The target is a fibronectin type-III domain-containing protein from Actinomycetota.

Target sequence: MLVPPTKPTVALTKSRATISWQFPVGATTPSAFVIERKSGNAWVTVGEVAADKRTFATTVRALGGSAGKSVTVRVVATLGDQRAESPSTTARVPRR

Starting minibinder sequence: SDDDTDAVEALADLLRDALRANGITEFEIDVVYHASSNDGESPYYSVEAEFEGREITFRFPIS

Predicted complex (target, then binder):
């Protein structure tokens, strides 16, 4: 019933990050979107936004990133016990 | 690739240097990496410059 968000678009400067996604019109409305970053083999929550949002701004540091390194993120739609995870996106942090 | 990244970042440095050489010290130039949501679309860099009330963006596709 709950469908996943689309694979997110990620834009990174050396210090700032913007993550954007879409969610189908007419699909079951989630209670929230959770933004997660990959840490080793696990996923760590970075933030949570209301279900009417389609963008999330954060820092490279909050994503576990640093200059010249890559970060991997996904967006998760949540509703009660249901989770629907987007495909992940890997993005490289500029060095300068 | 690393070569593309080096080239874009070097171009941003050259722009910073050119502005300084012309007496312009109040500016902001960011290199931005864009990971697209389209599976068939390559990532790209932009160089986003702001100075003297102007905003200029250069886009550099990478493979």
């Amino acid at each position: 019933m709950l469908v996943p968000p689309t694979k997110p678009t990620v834009a990174l400067t050396k210090s700032r990050a913007t993550i954007s996604w879409q969610f189908p019109v007419g699909a079951t409305t989630p209670s929230a979107f959770v933004i997660e970053r990959k840490s080793g083999n696990a996923w760590v929550t970075v933030g949570e936004v209301a279900a009417d949002k389609r963008t999330f701004a954060t820092t490279v540091r909050a994503l576990g990133g640093s200059a010249g390194k890559s970060v991997t993120v996904r967006v998760v739609a949540t509703l009660g016990d249901q989770r629907a995870e987007s495909p992940s996106t890997t993005a490289r942090v500029p060095r300068r | 690739s690393d070569d593309d990244t080096d080239a874009v970042e070097a171009l941003a440095d050259l722009l910073r240097d050119a502005l300084r050489a012309n007496g312009i010290t109040e500016f902001e130039i960011d290199v931005v990496y864009h990971a697209s949501s389209n599976d068939g679309e390559s990532p790209y860099y932009s160089v986003e410059a702001e100075f003297e009330g102007r905003e200029i963006t250069f886009r550099f596709p990478i493979s």

All structures and binding effects described here are predicted by computation, and none has been measured in the laboratory.

The first mutant is Asp2Glu+Asp13Phe, in the binder's first helix. Asp2 forms a salt bridge with target Arg92, while Asp13 packs against and pairs with target Arg96. With both substitutions, the binder is predicted to bind much less readily, and the starting design remains the parent sequence. No reliable bound arrangement emerges. Removing the acid beside Arg96 is a plausible cause, although this mutant alone cannot separate the two changes.

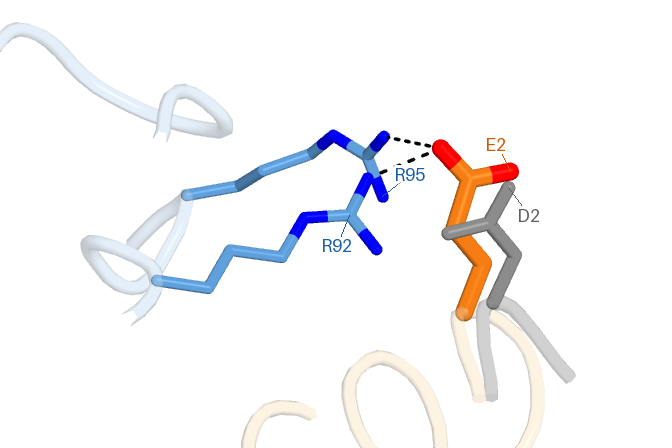
Asp2Glu near target Arg92 and Arg95, with the old side chain in gray, the new one in orange and target residues in blue. These views use one predicted model apiece and draw its polar contacts as dashes; some don't hold up in repeat predictions, and the text doesn't count them.

Asp2Glu alone lengthens the acid that pairs with target Arg92. The variant's predicted affinity is essentially maintained, and the parent sequence is kept. Glu2 forms the same salt bridge, which suggests that either acid serves here and that Asp13Phe drove the preceding loss.

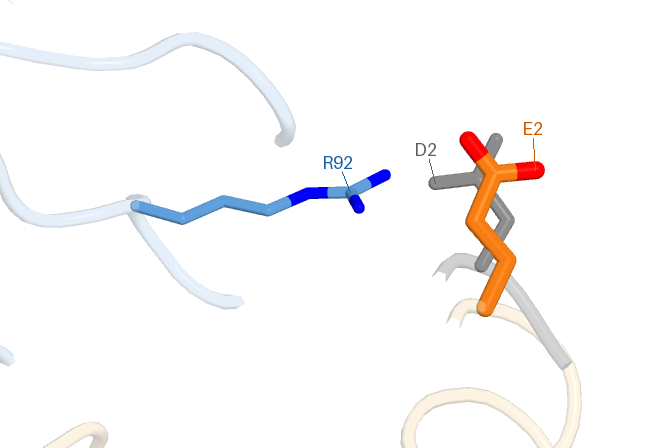
Asp2Glu beside target Arg92.

Asp13Glu+Arg16Asn alters neighboring helical turns, where binder Asp13 pairs with target Arg96 and binder Arg16 only grazes it. Following these substitutions, modelled binding is much weaker, and neither is kept. The complex cannot be placed with confidence. Since glutamate preserves the charge, either side-chain length matters at position 13 or binder Arg16 has a role its contacts do not reveal.

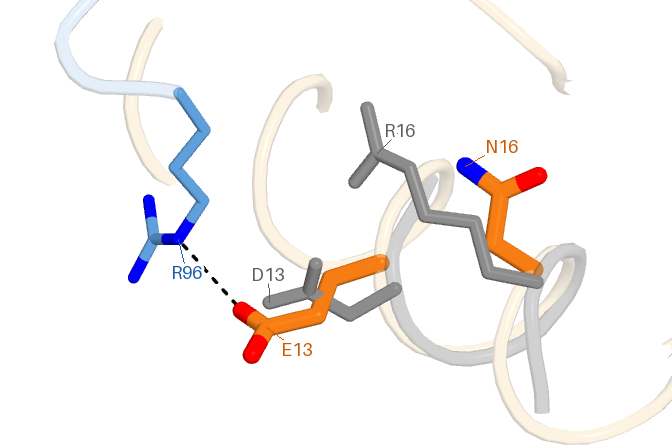
Asp13Glu+Arg16Asn with target Arg96.

Asp13Gln+Val32Ile changes the helical partner of target Arg96 and a valine in the binder's first strand that rests on target Ala11. This mutant is predicted to bind far less readily and is discarded. Its binding geometry is uncertain. Neutralizing position 13 or adding bulk at position 32 could each be responsible.

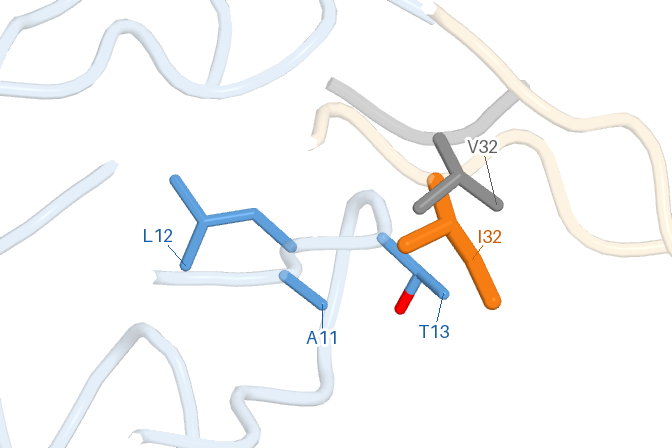
Val32Ile with target Ala11, Leu12 and Thr13.

Asp2Tyr+Asp13Glu replaces the aspartates that pair with target Arg92 and Arg96, respectively. Computed affinity decreases, and the parent sequence stands. Again there is no dependable model of the complex. Tyrosine cannot form the Arg92 salt bridge, but every mutant lacking Asp13 has fared poorly. That pattern suggests a preference for aspartate there, although the position is never changed alone.

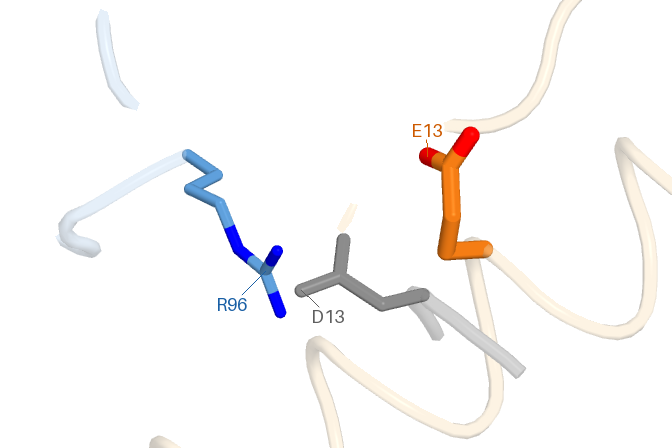
Asp13Glu beside target Arg96.

Glu9Gln+Ser37Ala acts at opposite ends of the interface. Helical Glu9 packs against and forms salt bridges with target Arg95 and Arg96, and hydrogen bonds to the Arg95 backbone. Ser37, in the loop after the first strand, hydrogen bonds to target Thr9. Following this pair, the binder is expected to bind more strongly, and the mutant becomes the parent sequence. Gln9 retains only packing against Arg96, while Ala37 lightly brushes target Lys7, Pro8 and Thr9. The loss of polar contacts does not explain the gain, and this comparison cannot apportion the credit.

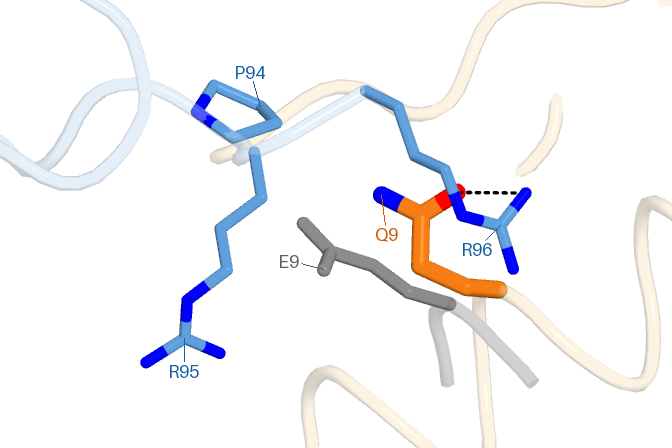
Glu9Gln with target Pro94, Arg95 and Arg96.

Thr5Glu replaces a residue in the first helix that makes only marginal contact with target Arg95. The binder is now predicted to bind much more readily, and the substitution joins Gln9 and Ala37 in the parent sequence. Glu5 forms salt bridges with target Arg92 and Arg95, packs against Pro94 and Arg95, and hydrogen bonds to the Arg95 backbone. Its length and negative charge probably let it anchor the target's basic C-terminal segment in a way threonine cannot.

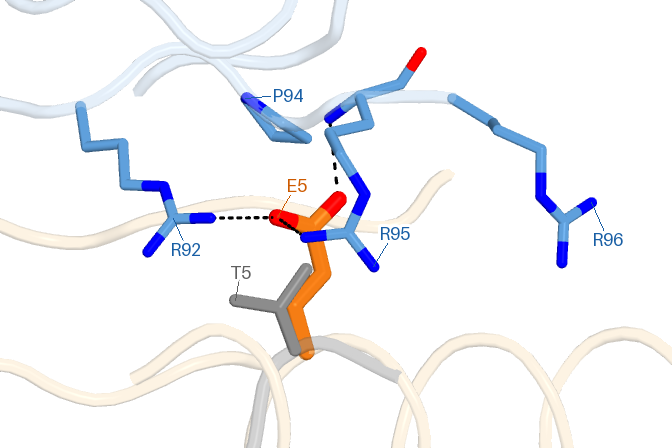
Thr5Glu with target Arg92, Pro94, Arg95 and Arg96.

Glu5Ile puts a branched hydrophobic residue in place of the glutamate engaging target Arg92, Pro94 and Arg95. Predicted affinity falls sharply, so Glu5 is retained. Like threonine, Ile5 scarcely reaches Arg95, and a distant salt bridge between binder Asp39 and target Lys7 also disappears. The site appears to reward reach and charge over a short, branched side chain.

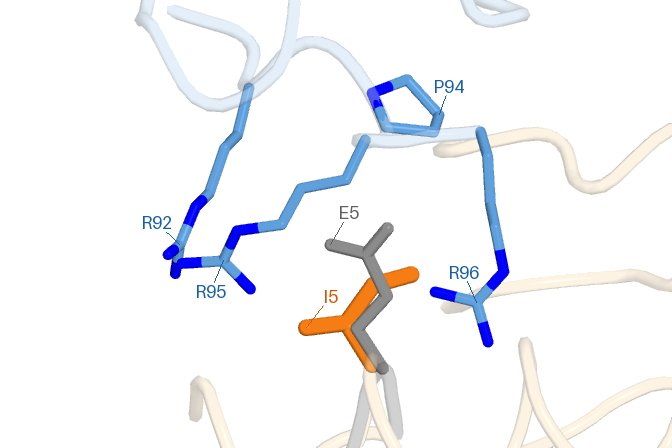
Glu5Ile with target Arg92, Pro94, Arg95 and Arg96.

Asn38Asp+Arg54Ile changes a loop residue and a third-strand residue, neither in persistent contact with the target. Following these substitutions, modelled binding is about as strong as before, and they are not adopted. Both new residues stay clear of the target, so making the binder more negative apparently achieves little without a nearby partner.

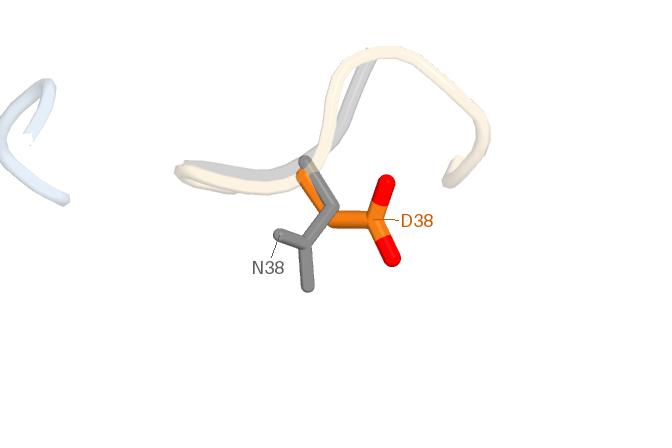
The binder around Asn38Asp, with no target residue close enough to show.

Tyr44Glu+Arg54Ile alters the second and third strands at positions with no stable target contact. The binder is expected to bind much as before, and the parent sequence is unchanged. Neither Glu44 nor Ile54 engages the target, which probably explains the tolerance of such different chemistry.

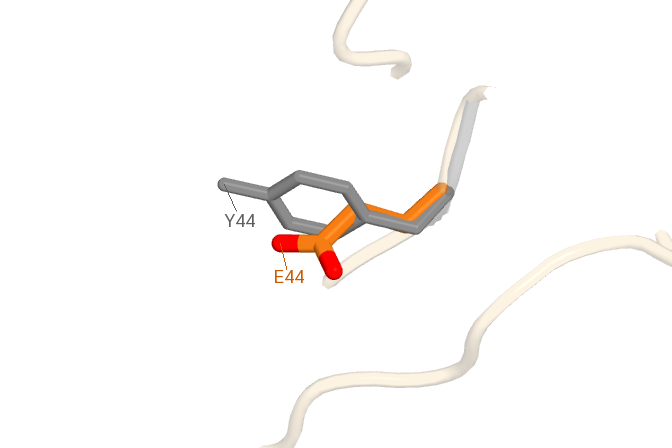
The binder around Tyr44Glu, with no target residue in range.

Arg54Ile+Glu55Ser removes adjacent, opposite charges from the third strand, both outside the interface. Computed affinity is roughly maintained, and the pair is set aside. The replacements form no lasting contacts, consistent with this stretch contributing little to recognition.

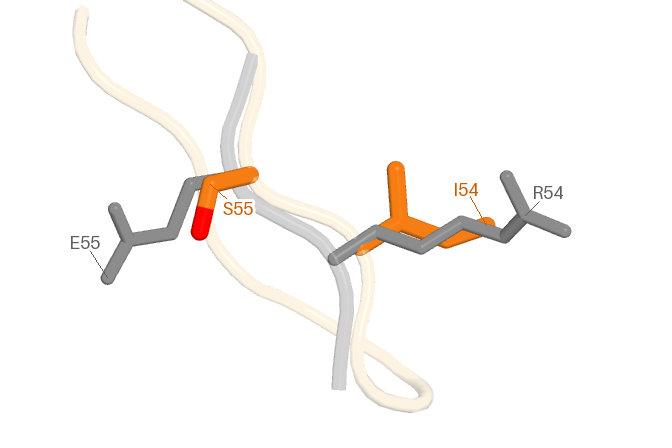
Arg54Ile+Glu55Ser, with no target residue near enough to draw.

Ser1Asp+Thr57Val changes the binder's N-terminal residue, which grazes target Arg92, and a third-strand residue away from the interface. Following these substitutions, predicted binding is about the same, and neither is carried forward. Asp1 still only brushes Arg92, and Val57 makes no regular contact. The chain end may be too mobile to hold a salt bridge.

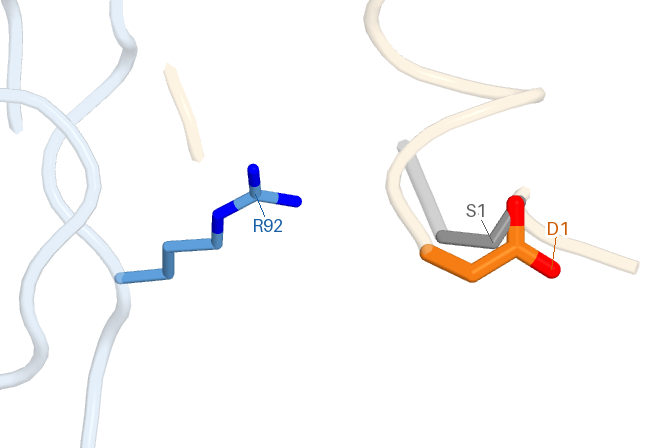
Ser1Asp near target Arg92.

Ala37Trp+Tyr45Glu replaces the loop alanine lying lightly against target Lys7, Pro8 and Thr9, and a second-strand tyrosine at the fringe of target Arg92. This mutant is predicted to bind less readily and is not kept. Trp37 packs on Lys7, Glu45 pairs with Arg92, and binder Ser1 gains a backbone hydrogen bond to Arg92, but the salt bridge from binder Asp39 to Lys7 is lost. Tryptophan may displace that pairing, or Tyr45 may support the binder's fold; the two effects are not separated.

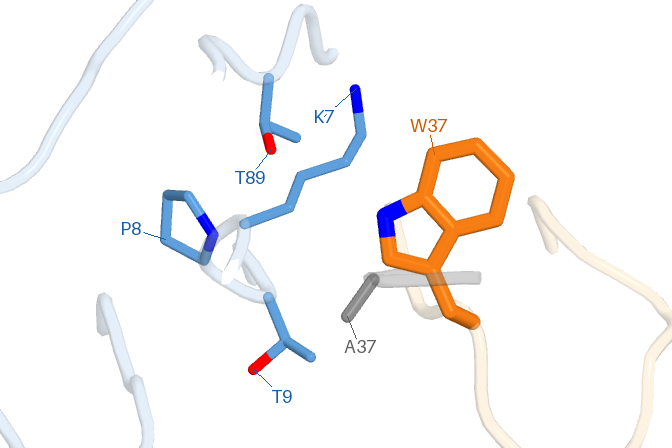
Ala37Trp with target Lys7, Pro8, Thr9 and Thr89.

Val31Phe enlarges a first-strand residue that lies loosely against target Leu12, Thr13, Lys14, Pro94 and Arg96. The variant's modelled affinity decreases, and valine stays. Phe31 packs on Pro94 and binder Asp2 gains packing against target Arg95. However, binder Asp30 no longer packs on target Thr13, binder Tyr33 loses its packing on target Arg92, and the Asp39 salt bridge to target Lys7 breaks. The ring probably acts as a wedge that shifts the strand.

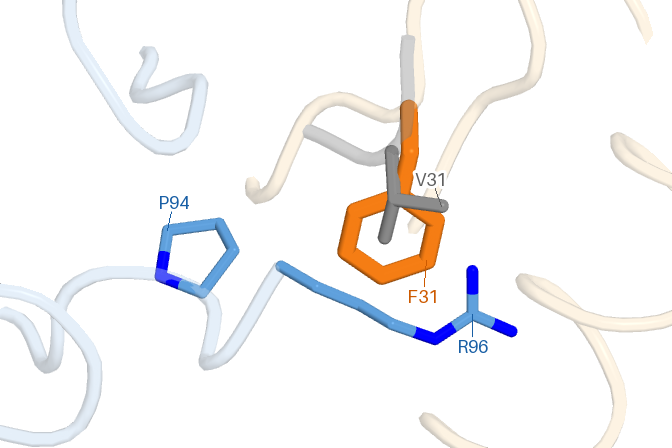
Val31Phe with target Pro94 and Arg96.

Gln9Glu restores the original acid at a helical position where glutamine packs against target Arg96. Following this reversion, the binder is expected to bind far more weakly, and Gln9 is retained. Glu9 keeps the packing and adds a salt bridge to Arg96, so the contacts do not account for the loss. One possibility is repulsion among the binder's closely spaced acids, including Glu5, Asp6 and Asp13. The result isolates a preference for glutamine in this background and suggests that Glu9Gln contributed to the earlier gain.

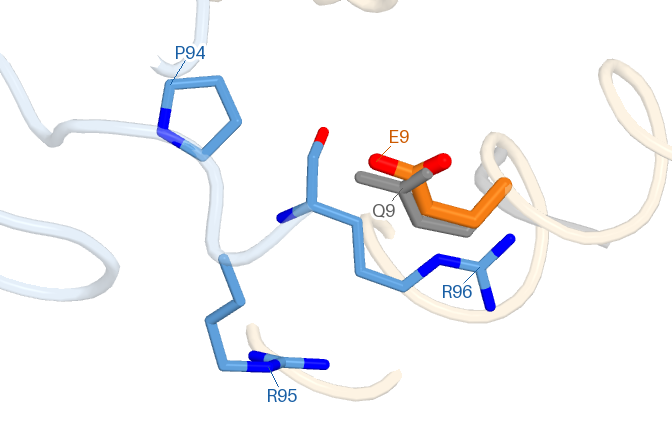
Gln9Glu with target Pro94, Arg95 and Arg96.

Val32Gln makes a polar residue of the first-strand valine that packs on target Ala11 and Leu12. The binder is now predicted to bind much less readily, and the substitution is rejected. No trustworthy bound structure is obtained. Valine probably suits both the strand conformation and this small nonpolar patch. The poor result with isoleucine would fit a need for compactness too, though that mutant also changed Asp13.

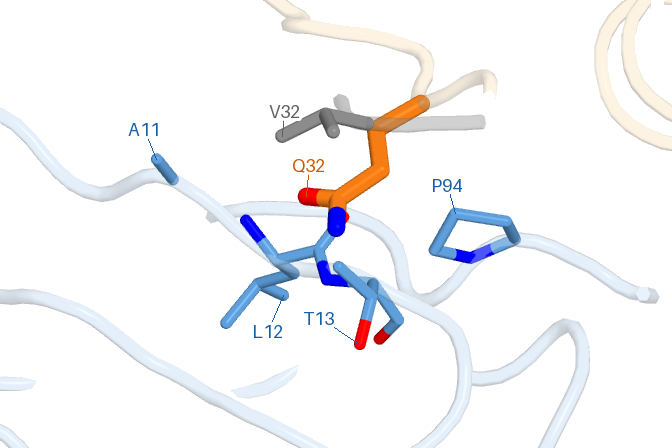
Val32Gln superimposed on the parent's bound position, with target Ala11, Leu12, Thr13 and Pro94.

Asp17Ala removes an acid from the first helix that has no sustained target contact. Predicted affinity is approximately maintained, and the parent sequence is kept. Ala17 also stays off the target, suggesting that the useful acids lie earlier in the helix.

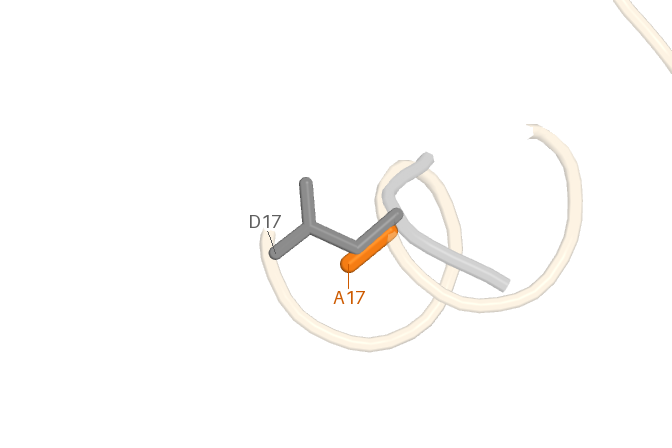
The binder around Asp17Ala, with no target residue close enough to show.

Ile56Leu exchanges hydrophobic isomers at a third-strand position outside the interface. Following this substitution, computed binding is about as strong as before, and it is not adopted. Leu56 makes no consistent target contact, and the binder seems to accommodate either shape.

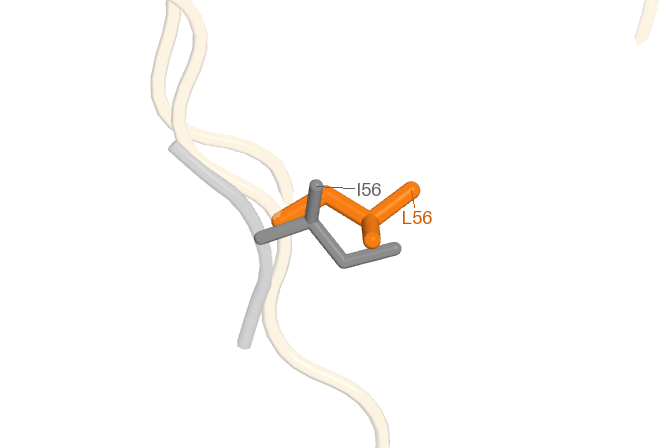
The binder around Ile56Leu, with no target residue in range.

The best design overall is Thr5Glu+Glu9Gln+Ser37Ala, which has a confidently modelled interface and is predicted to bind far more strongly than the starting design.

Final sequence: SDDDEDAVQALADLLRDALRANGITEFEIDVVYHASANDGESPYYSVEAEFEGREITFRFPIS

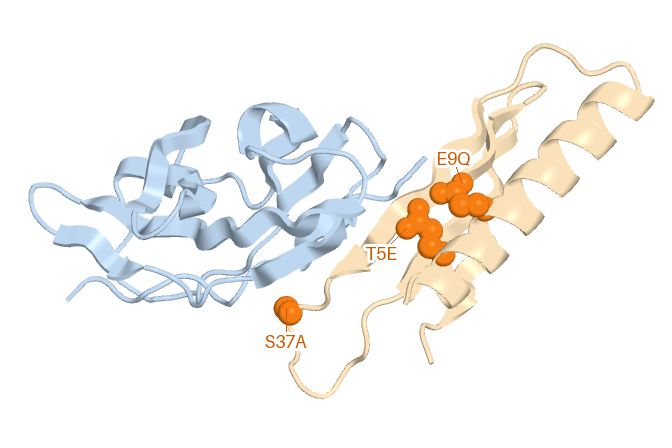
The final complex, with the target in pale blue, the binder in pale orange and side chains that differ from the start as orange spheres.

Against this target, the predictions favor a helix that presents well-placed acids to the C-terminal arginines. Binder Glu5 is the best-supported anchor, spanning target Arg92 and Arg95. Asp2 also pairs with both, Asp6 with Arg95, and Asp13 with Arg96. Position 2 accepts either acid, position 13 is best left as aspartate, and position 9 favors neutral glutamine.

The predictions also favor a closely fitted strand, with binder Tyr33 and Ala35 making backbone hydrogen bonds to target Leu12 and Val10. Both pack on target Ala91, and Tyr33 also contacts Arg92 and Pro94, although neither position was varied. Valine suits binder positions 31 and 32. On the flanks, binder Asp30 pairs with target Arg16, and binder Asp39 with target Lys7.

The modelled results argue against short, branched residues at binder position 5, an acid at 9, an aromatic ring at 31, glutamine at 32 and, less certainly, bulk at 37. Charge added away from the interface brings no predicted benefit, and even a new salt bridge can accompany weaker predicted binding.